Fitting an antibody to the phage T7 inhibitor of dGTPase

How do you grip a surface where aromatic rings sit right beside charges? Rings favor being covered, while charged groups are costly to take out of water unless they find a partner. This site on the inhibitor of dGTPase from Escherichia phage T7 mixes the two, mostly across strands and a loop.

The target sequence: MGRLYSGNLAAFKAATNKLFQLDLAVIYDDWYDAYTRKDCIRLRIEDRSGNLIDTSTFYHHDEDVLFNMCTDWLNHMYDQLKDWK

The starting antibody Fv: VH: QVQLVQSGAEVKKPGASVKVSCKGSGYTFNLDIVHWVRQAPGQRLEWIGEINAKRDKTYYNQKFKGRVTLTVDISASTAYMELSSLRSEDTAVYYCARVKWDEELGHVEEVWGQGTLVTVSS VL: DVVMTQSPLSLPVTPGEPASISCRSSQSLQDSDGYNRLNWYLQKPGQSPQLLIYGASIRASGVPDRFSGSGSGTDFTLKISRVEAEDVGVYYCMQYFQRPQTFGQGTKVEIK

Here is the predicted structure of the unmutated complex.
């Protein structure tokens, strides 16, 4: 049985790769917020020129839930952006 | 009770480096998250960076462009900030601050060191 | 960088009277979890800064209840319901919504 963490990483990477196929970069930043006791991930989607397309930040006490939130957002963004072409 | 005691004042020439220490003392001290902040004379507070030794993460203000290195010696309960290639504009009081969630109180505990004056002059 | 702007920069007060300090950010400090990542600090003369308020409105441990924080998004206020002599010093707002964390200019509160 695979670890839940390893499965969530694979799904996250897959979502990132779909945006890369649209010639978009996903910039990932993570930290711990002691004031809320939450893990934090900020995602930025940029075009080739470095222009910000969209960004979102996710907060959760559970790292696996946090990665799922990020993956869901990236998949939503892919669905929104794939028809741009 | 938790205290952060910083190393003493330093006078440096332009181009030199300085390493400021920040030692924790007290019965329940923990250096999980340490921030470094400076205050030049008459100026606002300026964030330098933070180190989370427990998660092995360090974050820097890009203003310093790789001149800053933050480290922690957990066994000595001491955090360090090293600033290289000093300029006269780096003259300031340098502070460390420890941020921790106190599970017993259900609140944030934030403790600041007393400050270390670094003077850069020719 | 997020720019933090305080007003007033100087605030002479009469003991026992209320005081109010404004802090405005160049972008919203409220994130997807609804939390406003804004702190207030007091630096008393000759001392290190001390945390008063975190999360825009939550008093730090040991801070008297005459201090209160409010606001959301880009506009924040610190209030002192009855100023005491020990409240003199420079008050700073600070955002930790994004790096680098940035401080306001400071508001010097002094007894007139």
């Amino acid at each position: 049985m695979g670890r839940l963490y390893s499965g969530n990483l694979a799904a996250f990477k897959a979502a990132t790769n779909k945006l890369f196929q649209l010639d978009l970069a996903v910039i990932y930043d993570d930290w711990y917020d002691a004031y809320t006791r939450k893990d934090c991930i900020r995602l930025r989607i940029e075009d080739r020129s470095g222009n910000l397309i969209d960004t979102s930040t996710f907060y959760h006490h559970d790292e696996d839930v946090l990665f799922n939130m990020c993956t869901d957002w990236l998949n939503h963004m892919y669905d929104q952006l794939k028809d741009w072409k | 009770q938790v205290q952060l005691v910083q190393s003493g004042a330093e006078v440096k020439k332009p181009g030199a480096s300085v390493k400021v220490s920040c030692k924790g003392s007290g019965y329940t001290f923990n250096l999980d998250i340490v921030h470094w902040v400076r205050q030049a004379p008459g100026q606002r507070l300026e964030w330098i960076g933070e180190i989370n030794a427990k998660r092995d993460k360090t974050y820097y203000n890009q203003k310093f462009k790789g001149r800053v290195t933050l480290t922690v010696d957990i066994s000595a309960s001491t955090a360090y900030m090293e600033l290289s290639s000093l300029r006269s504009e780096d003259t300031a009081v340098y502070y460390c601050a420890r941020v921790k969630w106190d599970e017993e109180l259900g609140h944030v505990e934030e403790v600041w060191g007393q400050g270390t004056l670094v003077t850069v002059s020719s | 960088d997020v720019v933090m702007t305080q007003s007033p920069l100087s605030l002479p007060v009469t003991p026992g009277e209320p005081a109010s300090i404004s802090c405005r950010s160049s972008q919203s400090l409220q994130d997807s979890d609804g939390y406003n990542r804004l702190n207030w600090y007091l630096q008393k003369p000759g001392q290190s800064p001390q945390l008063l308020i975190y999360g825009a409105s939550i008093r730090a441990s040991g801070v008297p209840d005459r201090f209160s924080g409010s606001g959301s998004g880009t506009d924040f206020t610190l209030k002192i319901s009855r100023v005491e002599a020990e409240d003199v010093g420079v008050y700073y707002c600070m955002q930790y919504f994004q790096r680098p964390q940035t401080f306001g200019q400071g508001t010097k509160v002094e007894i007139k």

Every structure and change in binding here is predicted, not measured. Binder residues are marked VH or VL and numbered sequentially along each chain. A script chooses the mutations, and each design is built on the running best, which changes only when a design improves on it.

Problem: VH Glu109 has no steady target contact, and VL Tyr96 rests against target Tyr35. Does VH E109D/VL Y96R show enhanced predicted affinity over the start?

Solution: No, comparable. VL Arg96 stays against target Tyr35 and forms a salt bridge to target Asp33, while VL Asn39 loses its hydrogen bond to that tyrosine. Gain and loss may cancel.

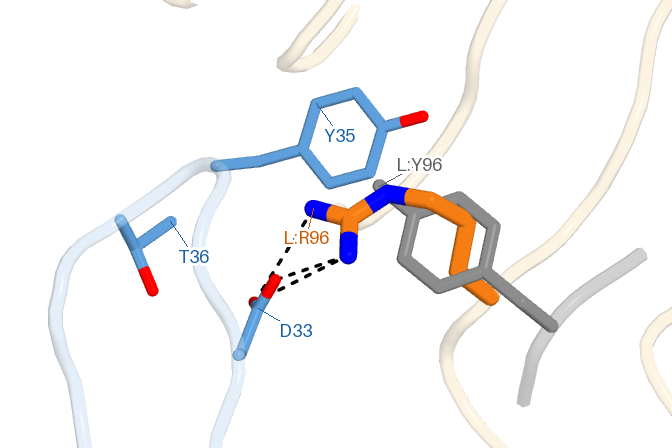
VL Y96R beside target Asp33, Tyr35 and Thr36, with the old side chain gray, the new one orange and target residues blue. Only one of the repeated predictions is pictured each time, with dashes for its possible hydrogen bonds; some don't hold up in repeat predictions, and the text doesn't count them.

Problem: VL Phe97, in CDR-L3, hydrogen-bonds through its backbone to target Arg42. How would F97Y change the interaction?

Solution: It likely wouldn't, by prediction. Tyrosine keeps the bond and leans against the arginine, a contact that apparently adds little.

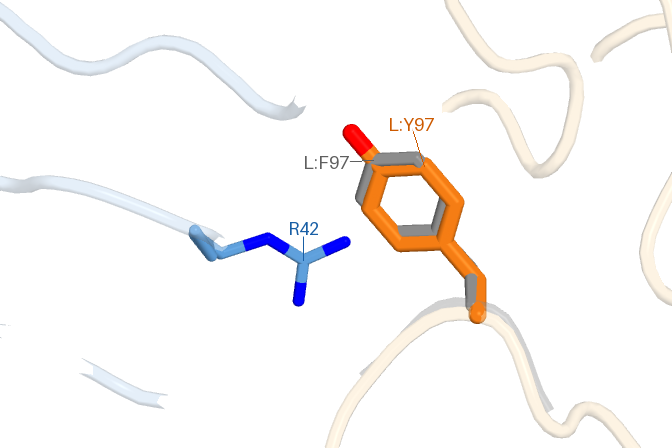
VL F97Y beside target Arg42.

Problem: VH Arg55 lies against target Tyr32 and pairs with target Asp39, while VH Glu110 hydrogen-bonds to target Tyr35. If we make VH R55F/E110I, do we lose affinity?

Solution: Yes, predicted affinity falls. The phenylalanine only grazes the arginine's partners, and the isoleucine touches target Tyr35 but cannot hydrogen-bond to it. Either lost polar interaction could be responsible.

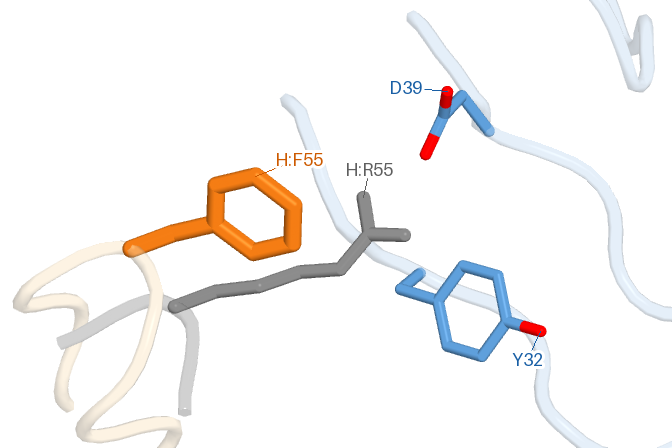
VH R55F with target Tyr32 and Asp39.

Problem: VH Trp101, in CDR-H3, rests on target Tyr35 and Arg37. Any binding penalty from W101Q?

Solution: Yes, a predicted penalty. Glutamine touches and hydrogen-bonds to target Arg37 but leaves the tyrosine, and VH Glu103 loses its salt bridge to that arginine. The broad indole ring may help hold this patch together.

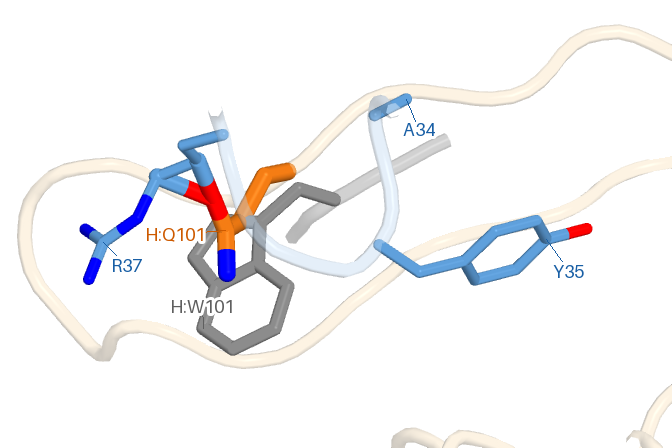
VH W101Q with target Ala34, Tyr35 and Arg37.

Problem: VL Arg37, in CDR-L1, forms a salt bridge with target Asp33 and touches target Tyr59, while the VL Phe97 backbone bonds to target Arg42. Does VL R37Y/F97I show enhanced affinity over the running best?

Solution: No, predicted affinity is diminished. VL Tyr37 meets target Thr36 and Tyr59, with the salt bridge gone. VL Ile97 touches target Tyr59 and moves its backbone bond there. This design alone cannot separate the two effects.

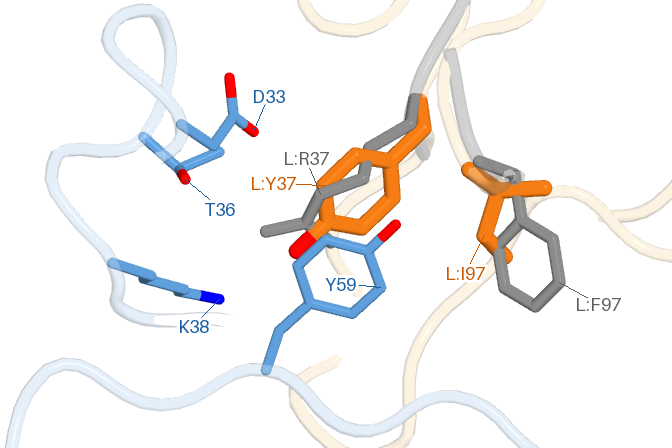
VL R37Y/F97I, with the old binder laid onto the new pose, near target Asp33, Thr36, Lys38 and Tyr59.

Problem: VL Arg37 still pairs with target Asp33 and touches target Tyr59 in the running best. How would R37Y alone change the interaction?

Solution: It is predicted to strengthen it greatly, and this becomes the running best. The ring fits against target Asp33, Thr36 and Tyr59, a fit that seems worth more than the salt bridge. Removing a positive charge near target Lys38 may also help. The previous loss now points to VL F97I, at least alongside this tyrosine.

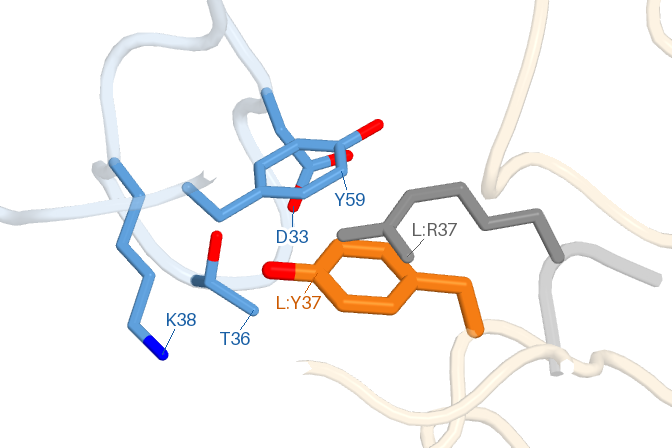
VL R37Y among target Asp33, Thr36, Lys38 and Tyr59.

Problem: VH Glu103, in CDR-H3, makes a salt bridge with target Arg37. If we make E103Q, do we lose affinity?

Solution: No, predicted affinity is kept. Glutamine hydrogen-bonds to the same arginine, suggesting that a neutral polar partner is enough.

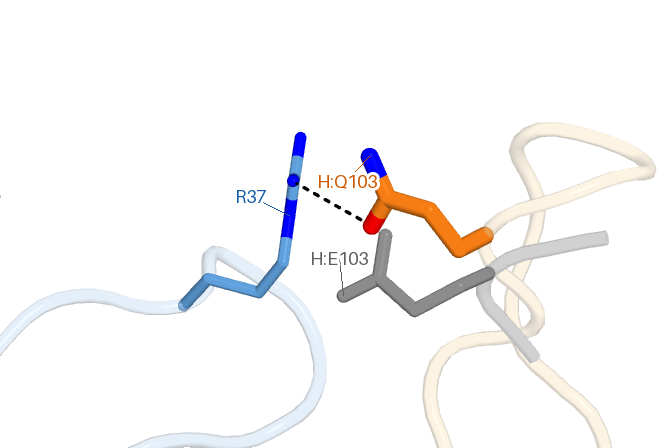
VH E103Q beside target Arg37.

Problem: VH Val108, also in CDR-H3, sits against target Tyr35. Any binding penalty from V108Y?

Solution: Yes, a computed penalty. The new tyrosine touches target Ala34 and Tyr35 and hydrogen-bonds to the latter, but contacts elsewhere rearrange, and VH Ile33 leaves target Tyr32. A bulky, rigid ring may nudge the interface out of place.

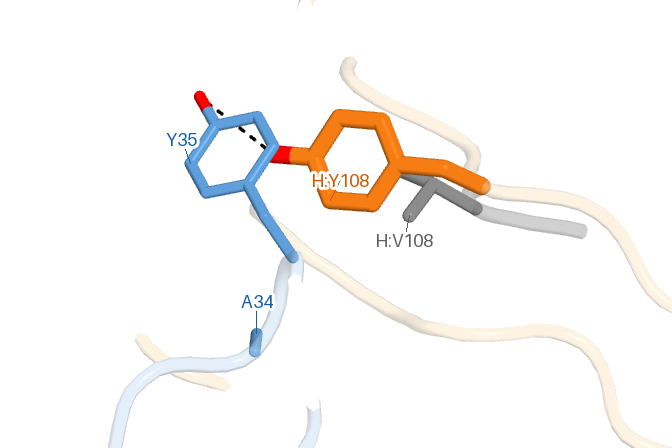
VH V108Y with target Ala34 and Tyr35.

Problem: VH Asn52, in CDR-H2, only brushes target Tyr32. Does N52D show enhanced affinity over the running best?

Solution: No, the prediction is comparable. Aspartate is similar in size and just as marginal a contact. Nearby, VH Arg55 loses its salt bridge to target Asp39, with no evident net cost.

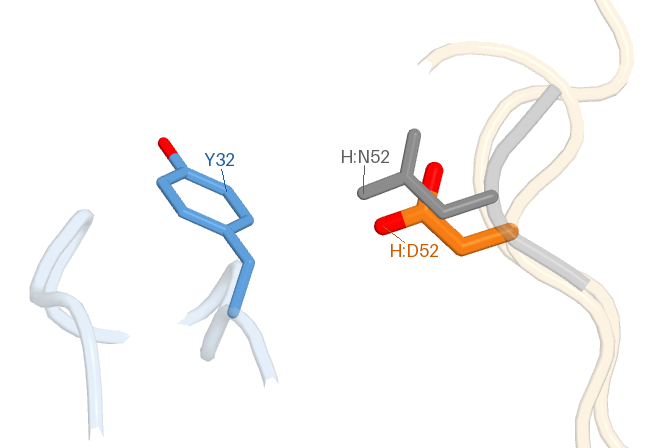
VH N52D beside target Tyr32.

Problem: VH Val99, in CDR-H3, nestles against Ala34 and Tyr35 of the target loop. How would V99G change the interaction?

Solution: It is expected to weaken it. Glycine hardly reaches either residue. Removing the side chain probably leaves a gap and may also loosen CDR-H3.

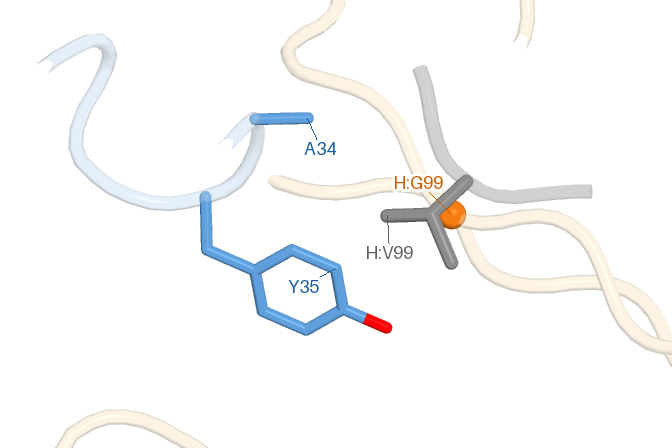
VH V99G with target Ala34 and Tyr35.

Problem: VH Asn52 skims target Tyr32, and VL Gln101, in CDR-L3, has no lasting target contact. If we make VH N52D/VL Q101P, do we lose affinity?

Solution: No, we gain predicted affinity, and both mutations join the running best. Neither residue gains a contact, so direct contacts don't explain it. Since VH N52D alone was neutral, the proline or the combination is implicated, perhaps because proline stiffens CDR-L3.

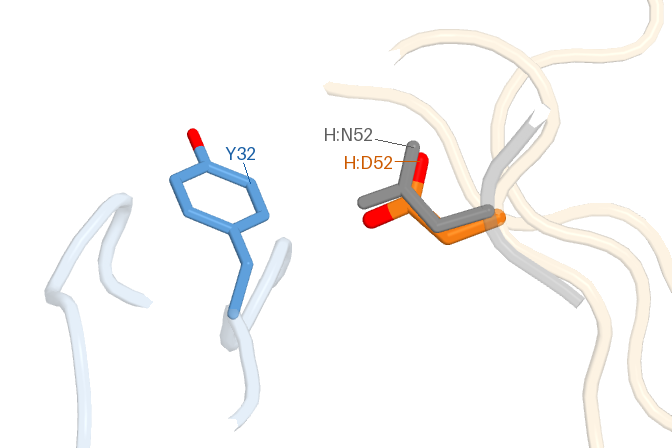
VH N52D near target Tyr32.

Problem: VL Tyr37 lies against target Asp33, Thr36 and Tyr59. Any binding penalty from Y37H?

Solution: None predicted, and no bonus either, so tyrosine stays. Histidine still touches target Tyr59 and hydrogen-bonds to target Asp33, which may offset its smaller surface. Both polar rings seem to suit this spot.

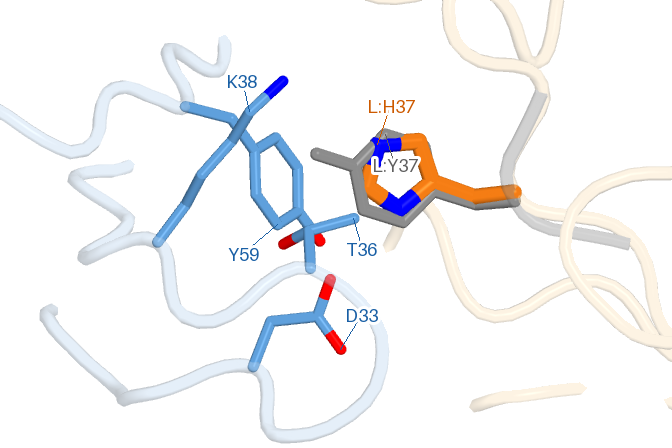
VL Y37H among target Asp33, Thr36, Lys38 and Tyr59.

Problem: VL Arg99, in CDR-L3, now lies against target Trp31 and bonds through its backbone to target Arg42. Does R99K show enhanced affinity over the running best?

Solution: Yes, predicted affinity is enhanced, and the mutation is carried forward. Lysine makes the same contacts, leaving the gain unexplained. Its slimmer tip might fit more easily beside the tryptophan.

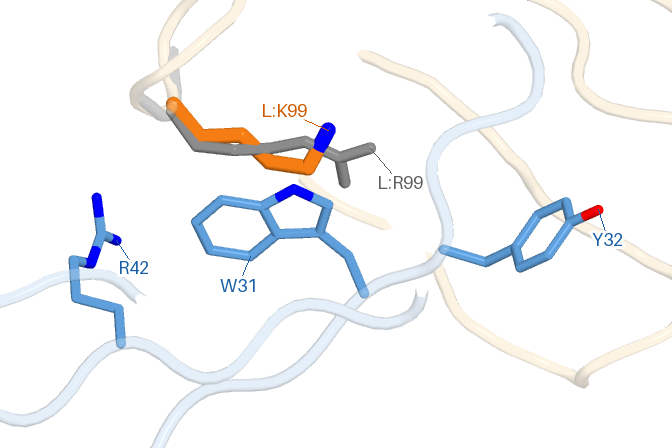
VL R99K with target Trp31, Tyr32 and Arg42.

Problem: VL Ser32, in CDR-L1, now makes only glancing contact with target Tyr59 and Met69. How would S32I change the interaction?

Solution: The prediction is that it likely wouldn't. Isoleucine reaches Met69 on a target helix, but VL Asp31 slips off target Tyr59 and VH Val99 off target Ala34, possibly an even trade.

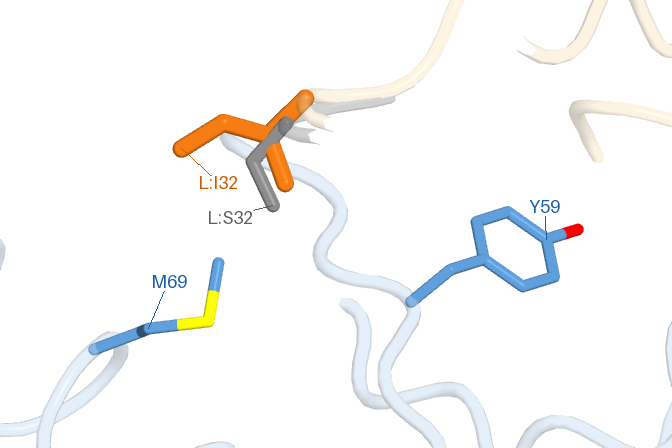
VL S32I with target Tyr59 and Met69.

Problem: VH Arg55 leans on target Tyr32. VL Tyr96 touches target Asp33 and Tyr35, and its backbone bonds to target Tyr59. If we make VH R55I/VL Y96N, do we lose affinity?

Solution: No, modelled affinity is kept. The isoleucine has no steady partner, while the asparagine keeps the backbone bond and hydrogen-bonds to target Asp33. That new bond may compensate for lost packing.

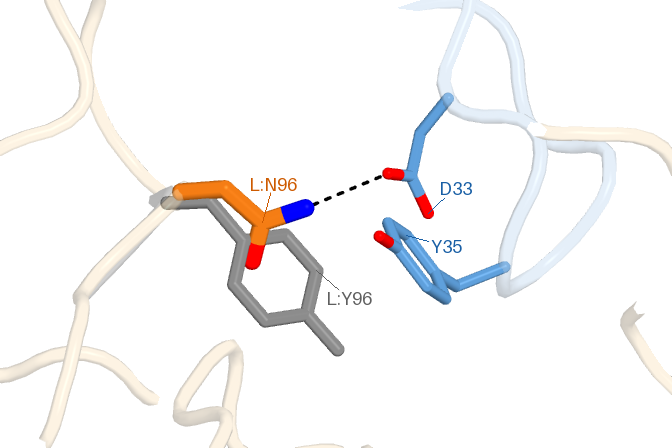
VL Y96N with target Asp33 and Tyr35.

Problem: VH Glu103 still pairs with target Arg37. Any binding penalty from E103D?

Solution: None computed, and no bonus either. The shorter acid keeps the salt bridge, probably because arginine is flexible enough to meet it.

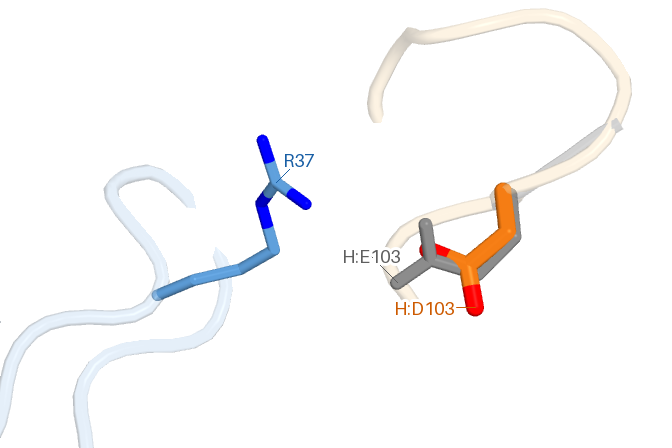
VH E103D beside target Arg37.

Problem: VH Val108 flanks target Tyr35. Does V108M show enhanced affinity over the running best?

Solution: No, predicted affinity is comparable. Methionine keeps the contact and disturbs no others. Its flexible chain can presumably adapt where tyrosine's ring could not.

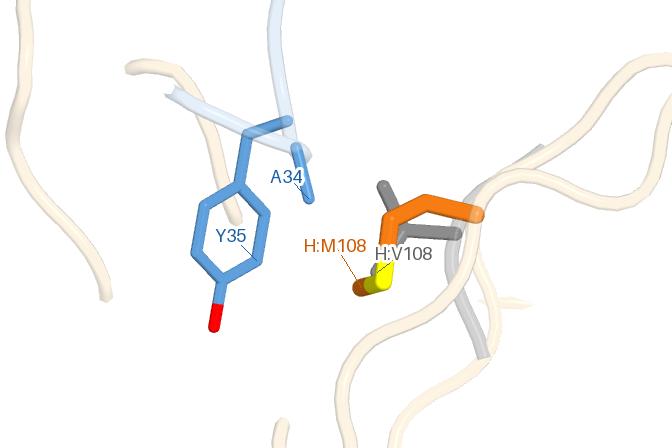
VH V108M with target Ala34 and Tyr35.

Problem: VH Glu109 still lacks a steady partner, while VL Tyr96 contacts target Asp33, Tyr35 and, by its backbone, Tyr59. How would VH E109D/VL Y96R change the interaction in the current running best?

Solution: Again, little change is predicted. The arginine forms a salt bridge to target Asp33 and retains the other contacts. The charge pair may only repay the cost of shedding water.

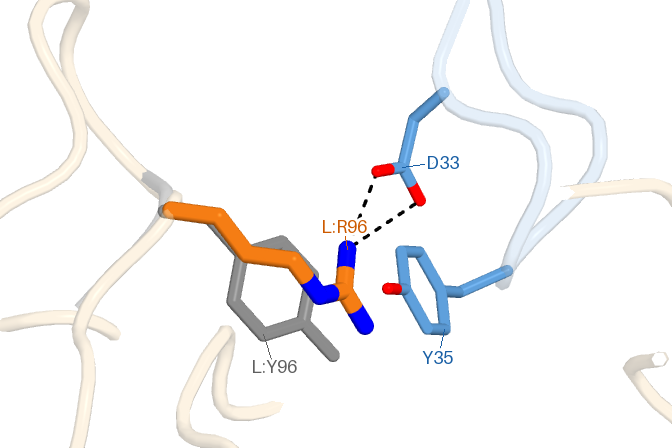
VL Y96R with target Asp33 and Tyr35.

Problem: VH Trp101 rests on target Arg37, and VL Gln98 hydrogen-bonds to target Arg42 and Thr57. If we make VH W101Y/VL Q98S, do we lose affinity?

Solution: Yes, predicted affinity falls. The tyrosine still meets target Arg37, and the serine bonds to target Arg42 but no longer to Thr57. The smaller ring, the missing bond or both could be the cause.

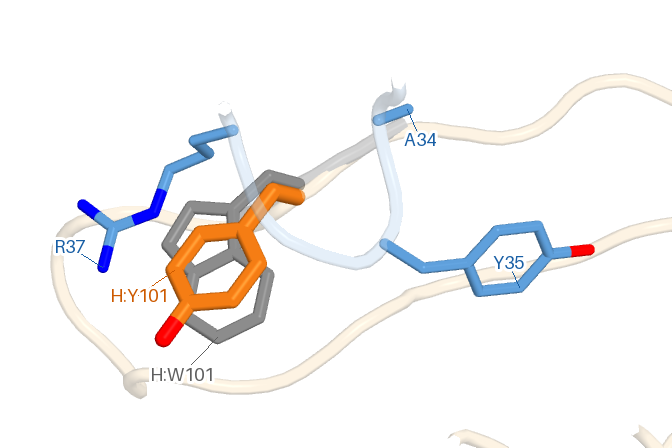
VH W101Y with target Ala34, Tyr35 and Arg37.

The overall best design carries VH N52D and VL R37Y/R99K/Q101P. It is predicted to bind far better than the start, and its interface is modelled with confidence.

Its sequence: VH: QVQLVQSGAEVKKPGASVKVSCKGSGYTFNLDIVHWVRQAPGQRLEWIGEIDAKRDKTYYNQKFKGRVTLTVDISASTAYMELSSLRSEDTAVYYCARVKWDEELGHVEEVWGQGTLVTVSS VL: DVVMTQSPLSLPVTPGEPASISCRSSQSLQDSDGYNYLNWYLQKPGQSPQLLIYGASIRASGVPDRFSGSGSGTDFTLKISRVEAEDVGVYYCMQYFQKPPTFGQGTKVEIK

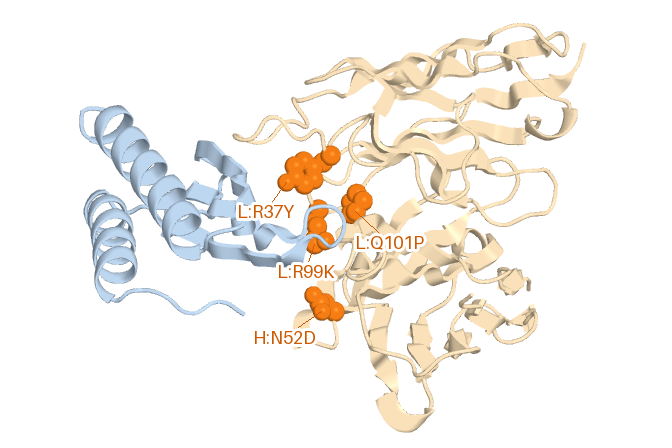
The whole final complex, with the target pale blue, the binder pale orange and side chains that differ from the start as orange spheres.

So what does this target want? The predictions favor a polar aromatic ring at VL 37, facing target Asp33 and Tyr59. Tyrosine there gives the largest gain even though it replaces a salt bridge, and histidine does about as well. In CDR-L3 they favor phenylalanine or tyrosine at VL 97 and lysine at VL 99 against target Trp31. Proline at VL 101 is favored in company with VH Asp52.

Around the target's loop, the predictions favor close nonpolar packing: valine at VH 99 and valine or methionine at VH 108 against target Tyr35, with tryptophan at VH 101 over neighboring target Arg37. VH 103 can offer that arginine an acid or an amide, and VL 96 tolerates varied side chains that engage target Asp33. The hydrogen bonds from VH Glu110 and VL Gln98 look worth keeping, though each is altered only in a double mutant.

The predictions argue against glycine at VH 99, glutamine at VH 101, tyrosine at VH 108, arginine at VL 37, and isoleucine at VL 97 alongside VL Tyr37. Across this site, they tend to reward a side chain that fits its space more than one that simply adds a bond.